Fitting a helical minibinder to a tRNA-specific adenosine deaminase

A protein surface that mixes nonpolar side chains, charged groups and exposed backbone poses a difficult chemical problem: a binder must cover the nonpolar parts without leaving polar atoms buried and unpaired. The site considered here, on the tRNA-specific adenosine deaminase from Dialister, presented such a mixture across a strand and its neighbouring helices. All structures and binding outcomes below were computed, not measured.

Target sequence: MTDTEYMQIALDEAQKAYHEGEIPIGAVLVYKDIILAADHNRCEATFDPTSHAEVNVIRAASHFLSKWRLTDTRLYVTIEPCPMCAGAIMNARIPHLIYGAANPLYGGIDSCFHIGEGMANHTLDITSGILKEKCQTLMDDFFIHRRK

Starting binder, 71 residues: DERRRARARRDRDGESRAELLAEILKAAPPQAERTKSPGRRRAYKSFAEIQLKVYPFDPELRELAEKILRA

In the starting model, the binder's first helix rested on target I34 and F64, while its second ran along the target strand and reached target H63 and F64. Each step introduced substitutions into the parent, the best design up to that point, and only an improvement replaced it.

1. The first step changed L to M at position 21 and G to S at position 39. Binder L21, in the first helix, had rested on target I34, and binder G39, in the second, had grazed target H63. The pair appeared inconsequential for predicted binding and was not kept. The serine lay closer against target H63, whereas the methionine only brushed target I34, so small gains and losses may have cancelled.

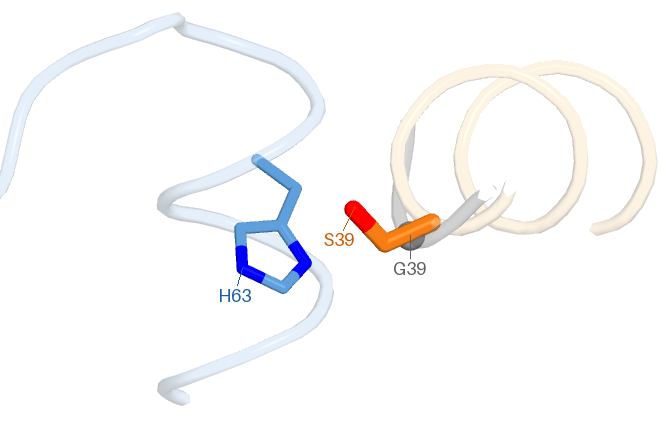
G to S at position 39 is shown beside target H63, with the old side chain gray, the new one orange and the target residue blue. Here and below, any dashes link polar atoms that lie close in one sampled model; the description keeps to bonds found in a majority of the models.

2. The substitutions were R to W at position 12, a loop site without steady contact, and I to Y at position 24, where the first helix met target F64. Once they were introduced, the design became a weaker binder in the prediction, and the parent stood. The variant could not be placed reliably on the target. Tyrosine may have been too bulky for the isoleucine's space, but its effect was not isolated.

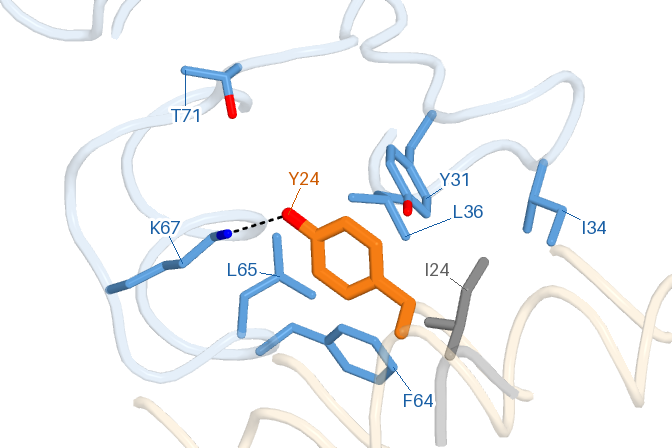
I to Y at position 24 is shown among target Y31, I34, L36, F64, L65, K67 and T71.

3. This step combined R to M at position 3, Q to N at position 51 and K to R at position 53. Binder R3, in a loop, had no steady partner; in the second helix, binder Q51 hydrogen-bonded to the backbone of target I35, and binder K53 lay near the like charge of target K16. Relative to the parent, predicted binding deteriorated, and the set was discarded. No dependable complex emerged. Asparagine is one methylene shorter than glutamine and may have fallen short of the strand.

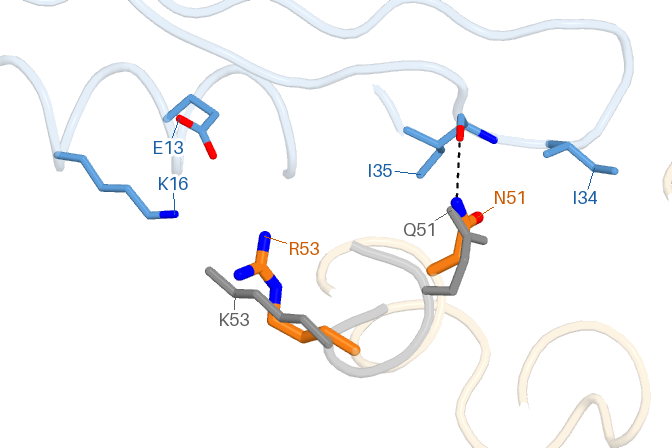
Q to N at position 51 and K to R at position 53 are shown with target E13, K16, I34 and I35.

4. Next came A to M at position 27 and R to L at position 40. Binder A27, in the first helix, made no lasting contact, while binder R40, in the second, lay against target H63 and hydrogen-bonded to its backbone and to target S66. The pair appeared beneficial to predicted binding and entered the parent. The binder shifted, with the leucine on target H63 and the methionine lightly touching target H63, F64 and S66. Nonpolar contact here may have outweighed the loss of the hydrogen bonds and of a salt bridge between binder R9 and target D3.

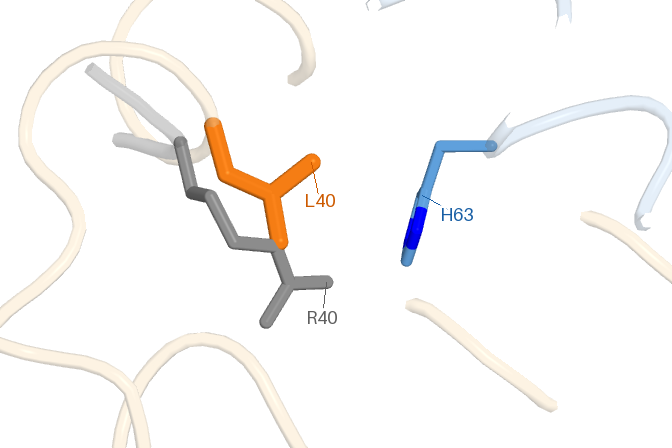
R to L at position 40 is shown beside target H63, with the old binder overlaid on the new pose.

5. L to M at position 20 accompanied Y to E at position 44. Binder L20, in the first helix, had contacted target Y31 and L65; binder Y44, in the second, had covered target H63 and F64 and hydrogen-bonded to the histidine. With both introduced, the design became a weaker predicted binder and was dropped. In a shifted pose, the methionine moved to target K32, D33 and I34, and the glutamate retained only target F64. A carboxylate beside a phenyl ring probably paid a penalty for shedding water, although the methionine may have contributed.

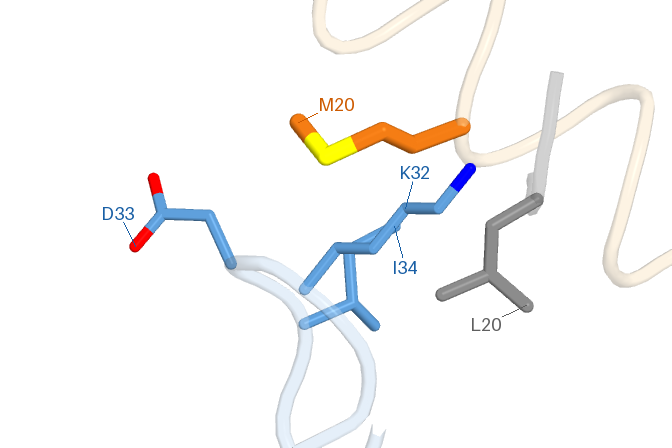
L to M at position 20 is shown with target K32, D33 and I34, with the old binder overlaid on the new pose.

6. Two second-helix substitutions followed, G to F at position 39 and K to R at position 53. In this parent the glycine had no steady contact, and the lysine just reached target D12. Against the parent, predicted binding improved, and both were carried forward. The pose adjusted, with the phenyl ring on target R59 and A60 and the arginine forming a salt bridge with target D12. The added buried surface, the charge pair or both could explain the gain.

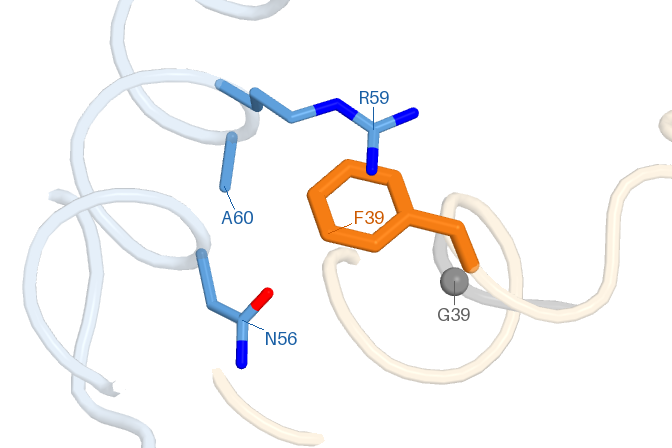
G to F at position 39 is shown with target N56, R59 and A60.

7. The step changed L to I at position 40, which lay on target H63, and Y to N at position 44, which lay on target F64. These changes appeared inconsequential for modelled binding and were not retained. The isoleucine still met target H63, while the asparagine only skimmed target H63 and F64. The ring at position 44 thus seemed dispensable, suggesting that step 5 had suffered from the added charge or the methionine.

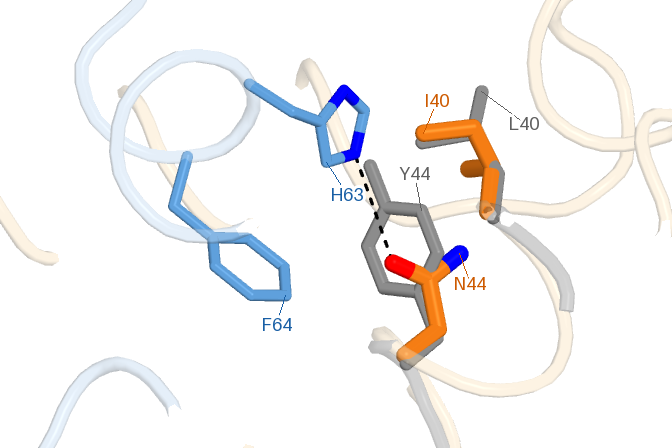
Y to N at position 44 and L to I at position 40 are shown with target H63 and F64.

8. R to M at position 3 was paired with A to E at position 8, both in the binder's opening loop and neither in steady contact. Once they were introduced, the design was predicted to be neither a tighter nor a weaker binder, and the parent remained. Neither new residue engaged the target, which probably explained the tolerance of the altered charge.

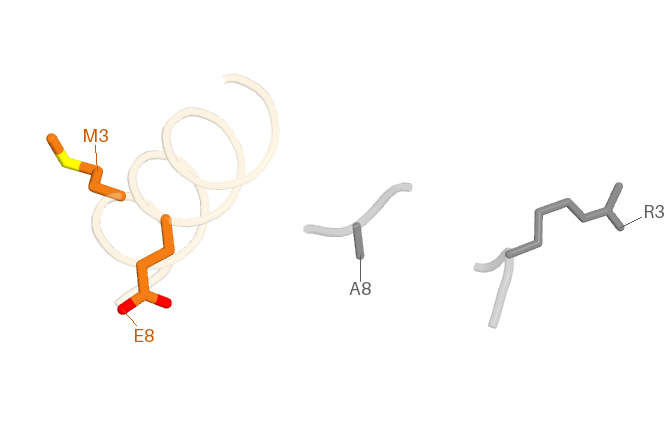
A to E at position 8 and R to M at position 3 are shown with the old binder overlaid on the new pose and no target residue near enough to draw.

9. Three substitutions came together: R to V at position 17, P to R at position 30 and E to R at position 49. Binder R17, in the first helix, had hydrogen-bonded to the backbone of target D33; the other two, also helical, had no steady partners. Relative to the parent, computed binding improved, and all three were kept. The valine settled against target K32 and I34, while the new arginines stayed clear of the target. Compact nonpolar packing was the most visible explanation, though indirect effects of the arginines remained possible.

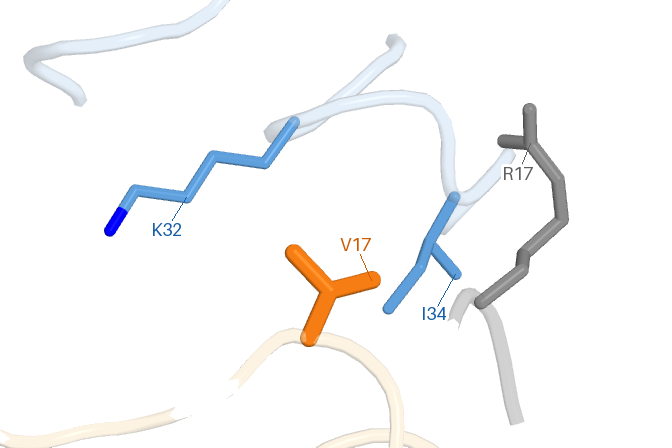
R to V at position 17 is shown with target K32 and I34, with the old binder overlaid on the new pose.

10. V to Y at position 17 was combined with F to W at position 47. The valine had touched target K32 and I34, and the phenylalanine, in the second helix, had sat against target L36 and F64. The pair appeared severely detrimental to predicted binding and was rejected. The tryptophan preserved both contacts and added a hydrogen bond to the backbone of target I35, but the tyrosine found no steady partner, and binder L20 lost target Y31. Either larger ring may have unseated the first helix.

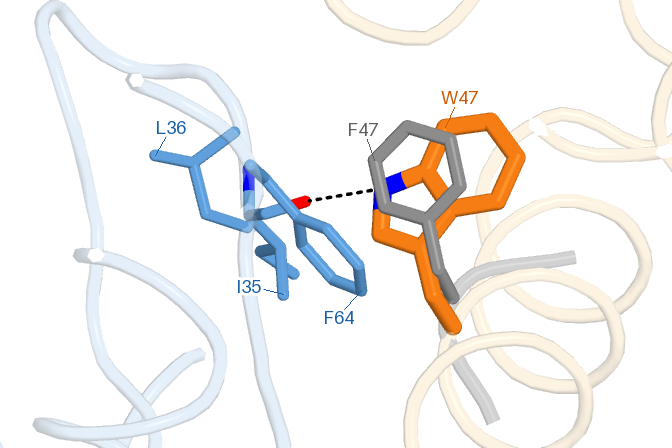
F to W at position 47 is shown with target I35, L36 and F64.

11. The next pair was L to N at position 20 and S to L at position 46. Binder L20 had rested on target Y31 and L65, and binder S46, in the second helix, had hydrogen-bonded to the backbone of target A38. With these in place, the design became a tighter predicted binder and the new parent. The asparagine made no steady contact, and the new leucine only grazed target A38, D39 and R42. The gain may instead have come from a shift in pose, which brought binder L21 onto target Y31 and L36 and put binder L25 in place of binder I24 on target F64.

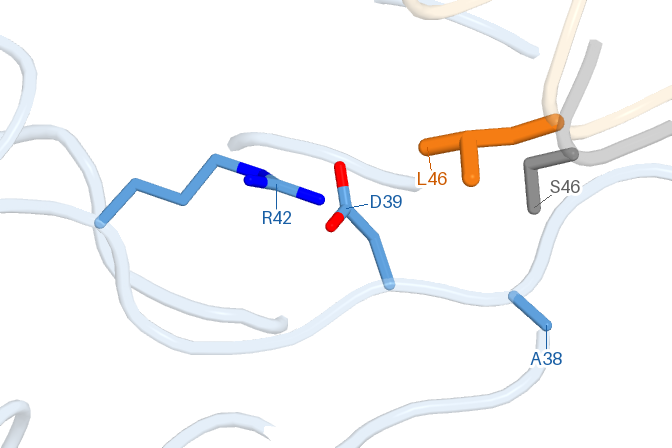
S to L at position 46 is shown with target A38, D39 and R42.

12. This step made D to S at position 1, L to K at position 52 and I to V at position 68, in the opening loop, second helix and third helix respectively. None had steadily touched the target. Compared with the parent, predicted binding deteriorated sharply, and none was kept. The new residues also lacked contacts, yet the pose moved, and the first helix lost packing against target Y31 and K32. Direct contacts did not explain this; the changes at positions 52 and 68 may have disturbed the binder's own fold.

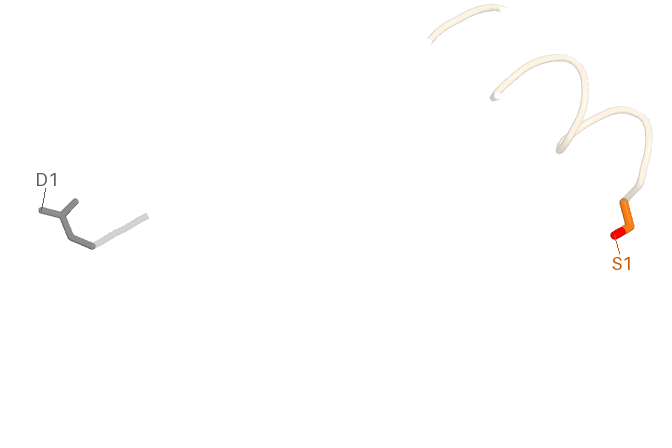
D to S at position 1 is shown with the old binder overlaid on the new pose and no target residue near enough to draw.

13. D to E at position 13 came with L to V at position 21 and Q to N at position 51. The loop aspartate had no steady partner, the leucine spanned target Y31, I34 and L36, and the glutamine bonded to the backbone of target I35. The set appeared highly detrimental to predicted binding and was discarded. The variant had no reliable placement. Shortening two interface side chains plausibly cost both packing and a hydrogen bond.

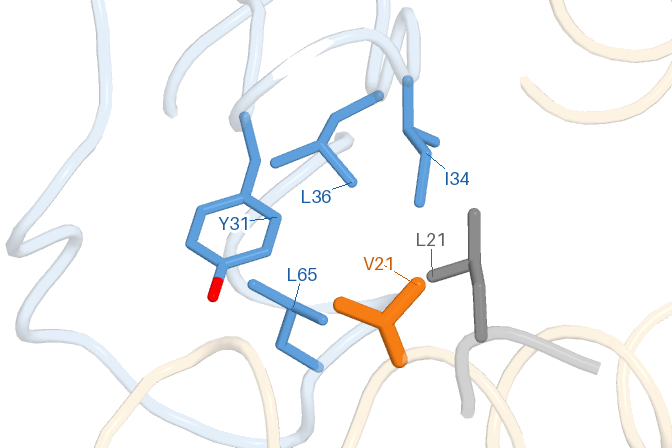
L to V at position 21 is shown with target Y31, I34, L36 and L65.

14. R to L at position 7, a loop site without steady contact, accompanied Q to N at position 51, the partner of the target I35 backbone. Once these were introduced, the design became a much weaker binder in the prediction, leaving the parent in place. Again no trustworthy complex resulted. All three variants carrying this asparagine had behaved so, which implicated the glutamine's reach, although the substitution was never tested alone.

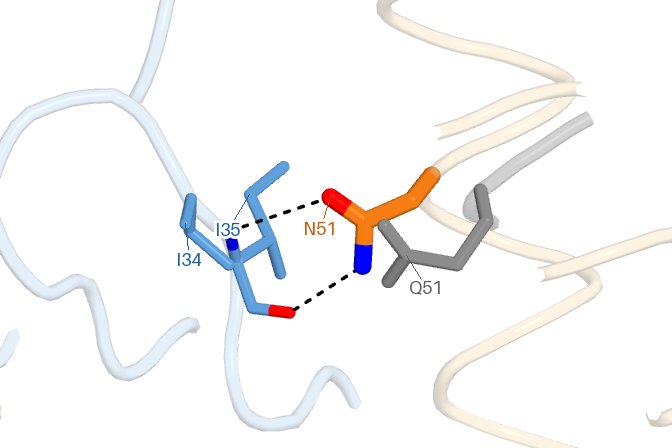
Q to N at position 51 is shown with target I34 and I35.

15. The substitutions were R to M at position 3, R to L at position 7 and L to V at position 21. Neither arginine had held the target, whereas binder L21 had covered target Y31, I34 and L36. Relative to the parent, predicted binding deteriorated greatly, and the set was dropped. In a shifted pose, the valine kept only target I34, while binder M3 reached target F64 and binder L7 reached target Y31 and L65. The more nonpolar loop may have competed with a less well anchored first helix for the same surface.

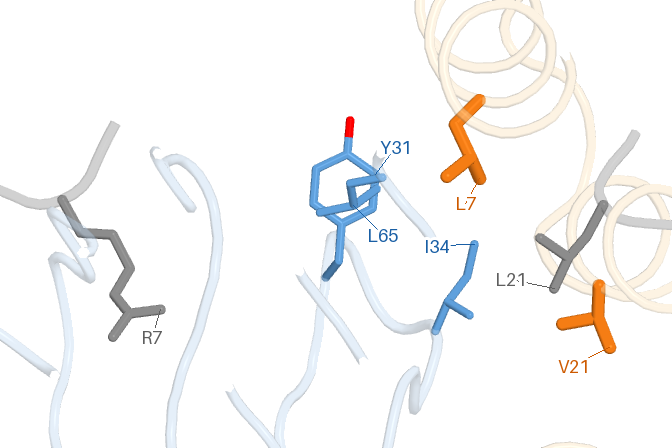
L to V at position 21 and R to L at position 7 are shown with target Y31, I34 and L65, with the old binder overlaid on the new pose.

16. F to S at position 39 was joined by A to V at position 43, one helical turn away. The phenylalanine had lain across target N56, R59 and A60, and the alanine against target F64. The pair appeared strongly detrimental to predicted binding and was not adopted. The binder's position became uncertain. Serine presumably could not replace the ring's broad contact, and the branched valine may have crowded target F64.

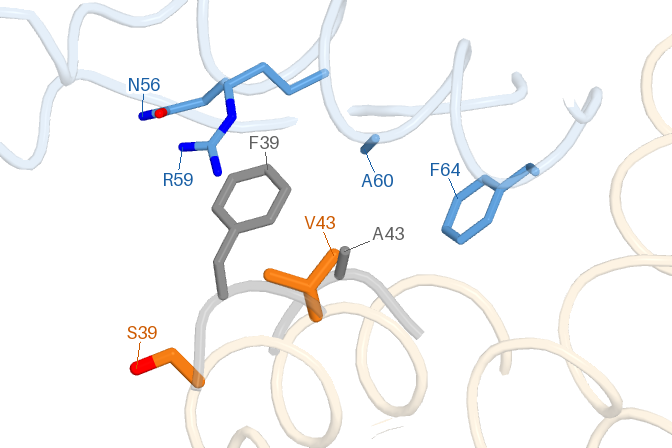
F to S at position 39 and A to V at position 43 are shown with target N56, R59, A60 and F64, with the variant overlaid on the parent's pose.

17. R to Q at position 10, a loop site with no steady partner, was combined with V to W at position 17, which contacted target Y31, K32 and I34. With both introduced, the design became a far weaker predicted binder, and the parent stood. The tryptophan retained only target I34, binder L21 lost target Y31 and L36, and binder I50 lost target A38. Together with step 10, this suggested that position 17 accommodated large rings poorly.

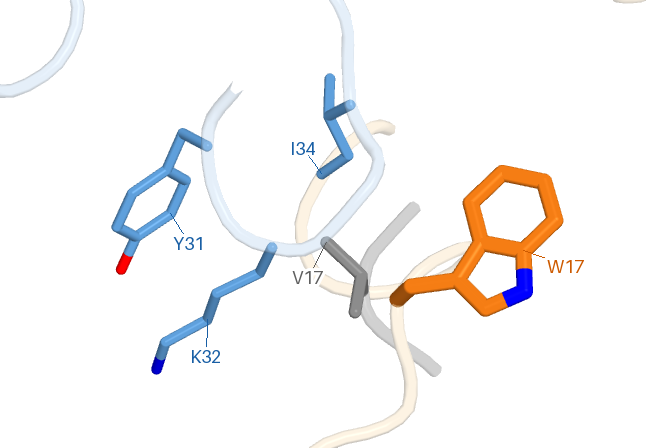
V to W at position 17 is shown with target Y31, K32 and I34.

The best design was the product of step 11, carrying the substitutions of steps 4, 6, 9 and 11. It was predicted to bind far better than the start, and its interface was modelled with confidence.

Final binder: DERRRARARRDRDGESVAENLAEILKMAPRQAERTKSPFLRRAYKLFARIQLRVYPFDPELRELAEKILRA

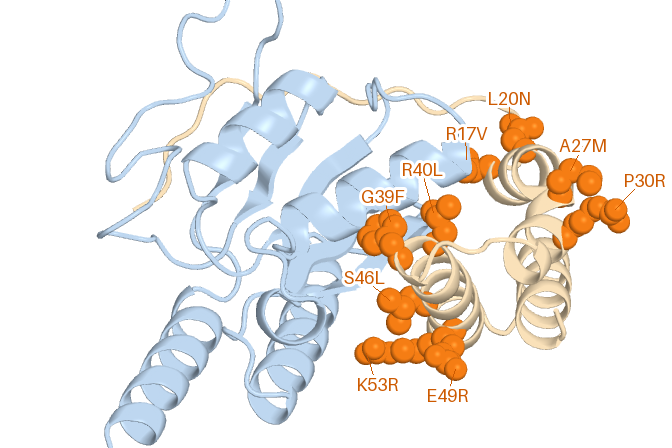
The whole final complex is shown with the target pale blue, the binder pale orange and the side chains that differ from the start as orange spheres.

The predictions favored a mostly nonpolar face built from two binder helices. On the first, they favored aliphatic side chains: a compact V17 against target Y31, K32 and I34, a longer L21 across target Y31, I34 and L36, and binder I24 and L25 on target L65 and F64. On the second, they favored an aromatic F39 over target N56, R59 and A60, leucine or isoleucine at position 40 beside target H63, and binder A43 and F47 around target F64, with binder I50 and V54 covering target I35. Two polar contacts complemented this face: binder Q51 with the backbone of target I35, and binder R53 with target D12.

The predictions disfavored variants with large rings at binder positions 17 or 24, shortened side chains at 21 or 51, glutamate at 44, or extra bulk at 43 or 47. They also cautioned against removing the ring at 39, adding several nonpolar residues to the opening loop, and assuming that positions such as 52 and 68 were free to change because they lay off the interface. Since every step combined substitutions, each of these preferences remained an inference.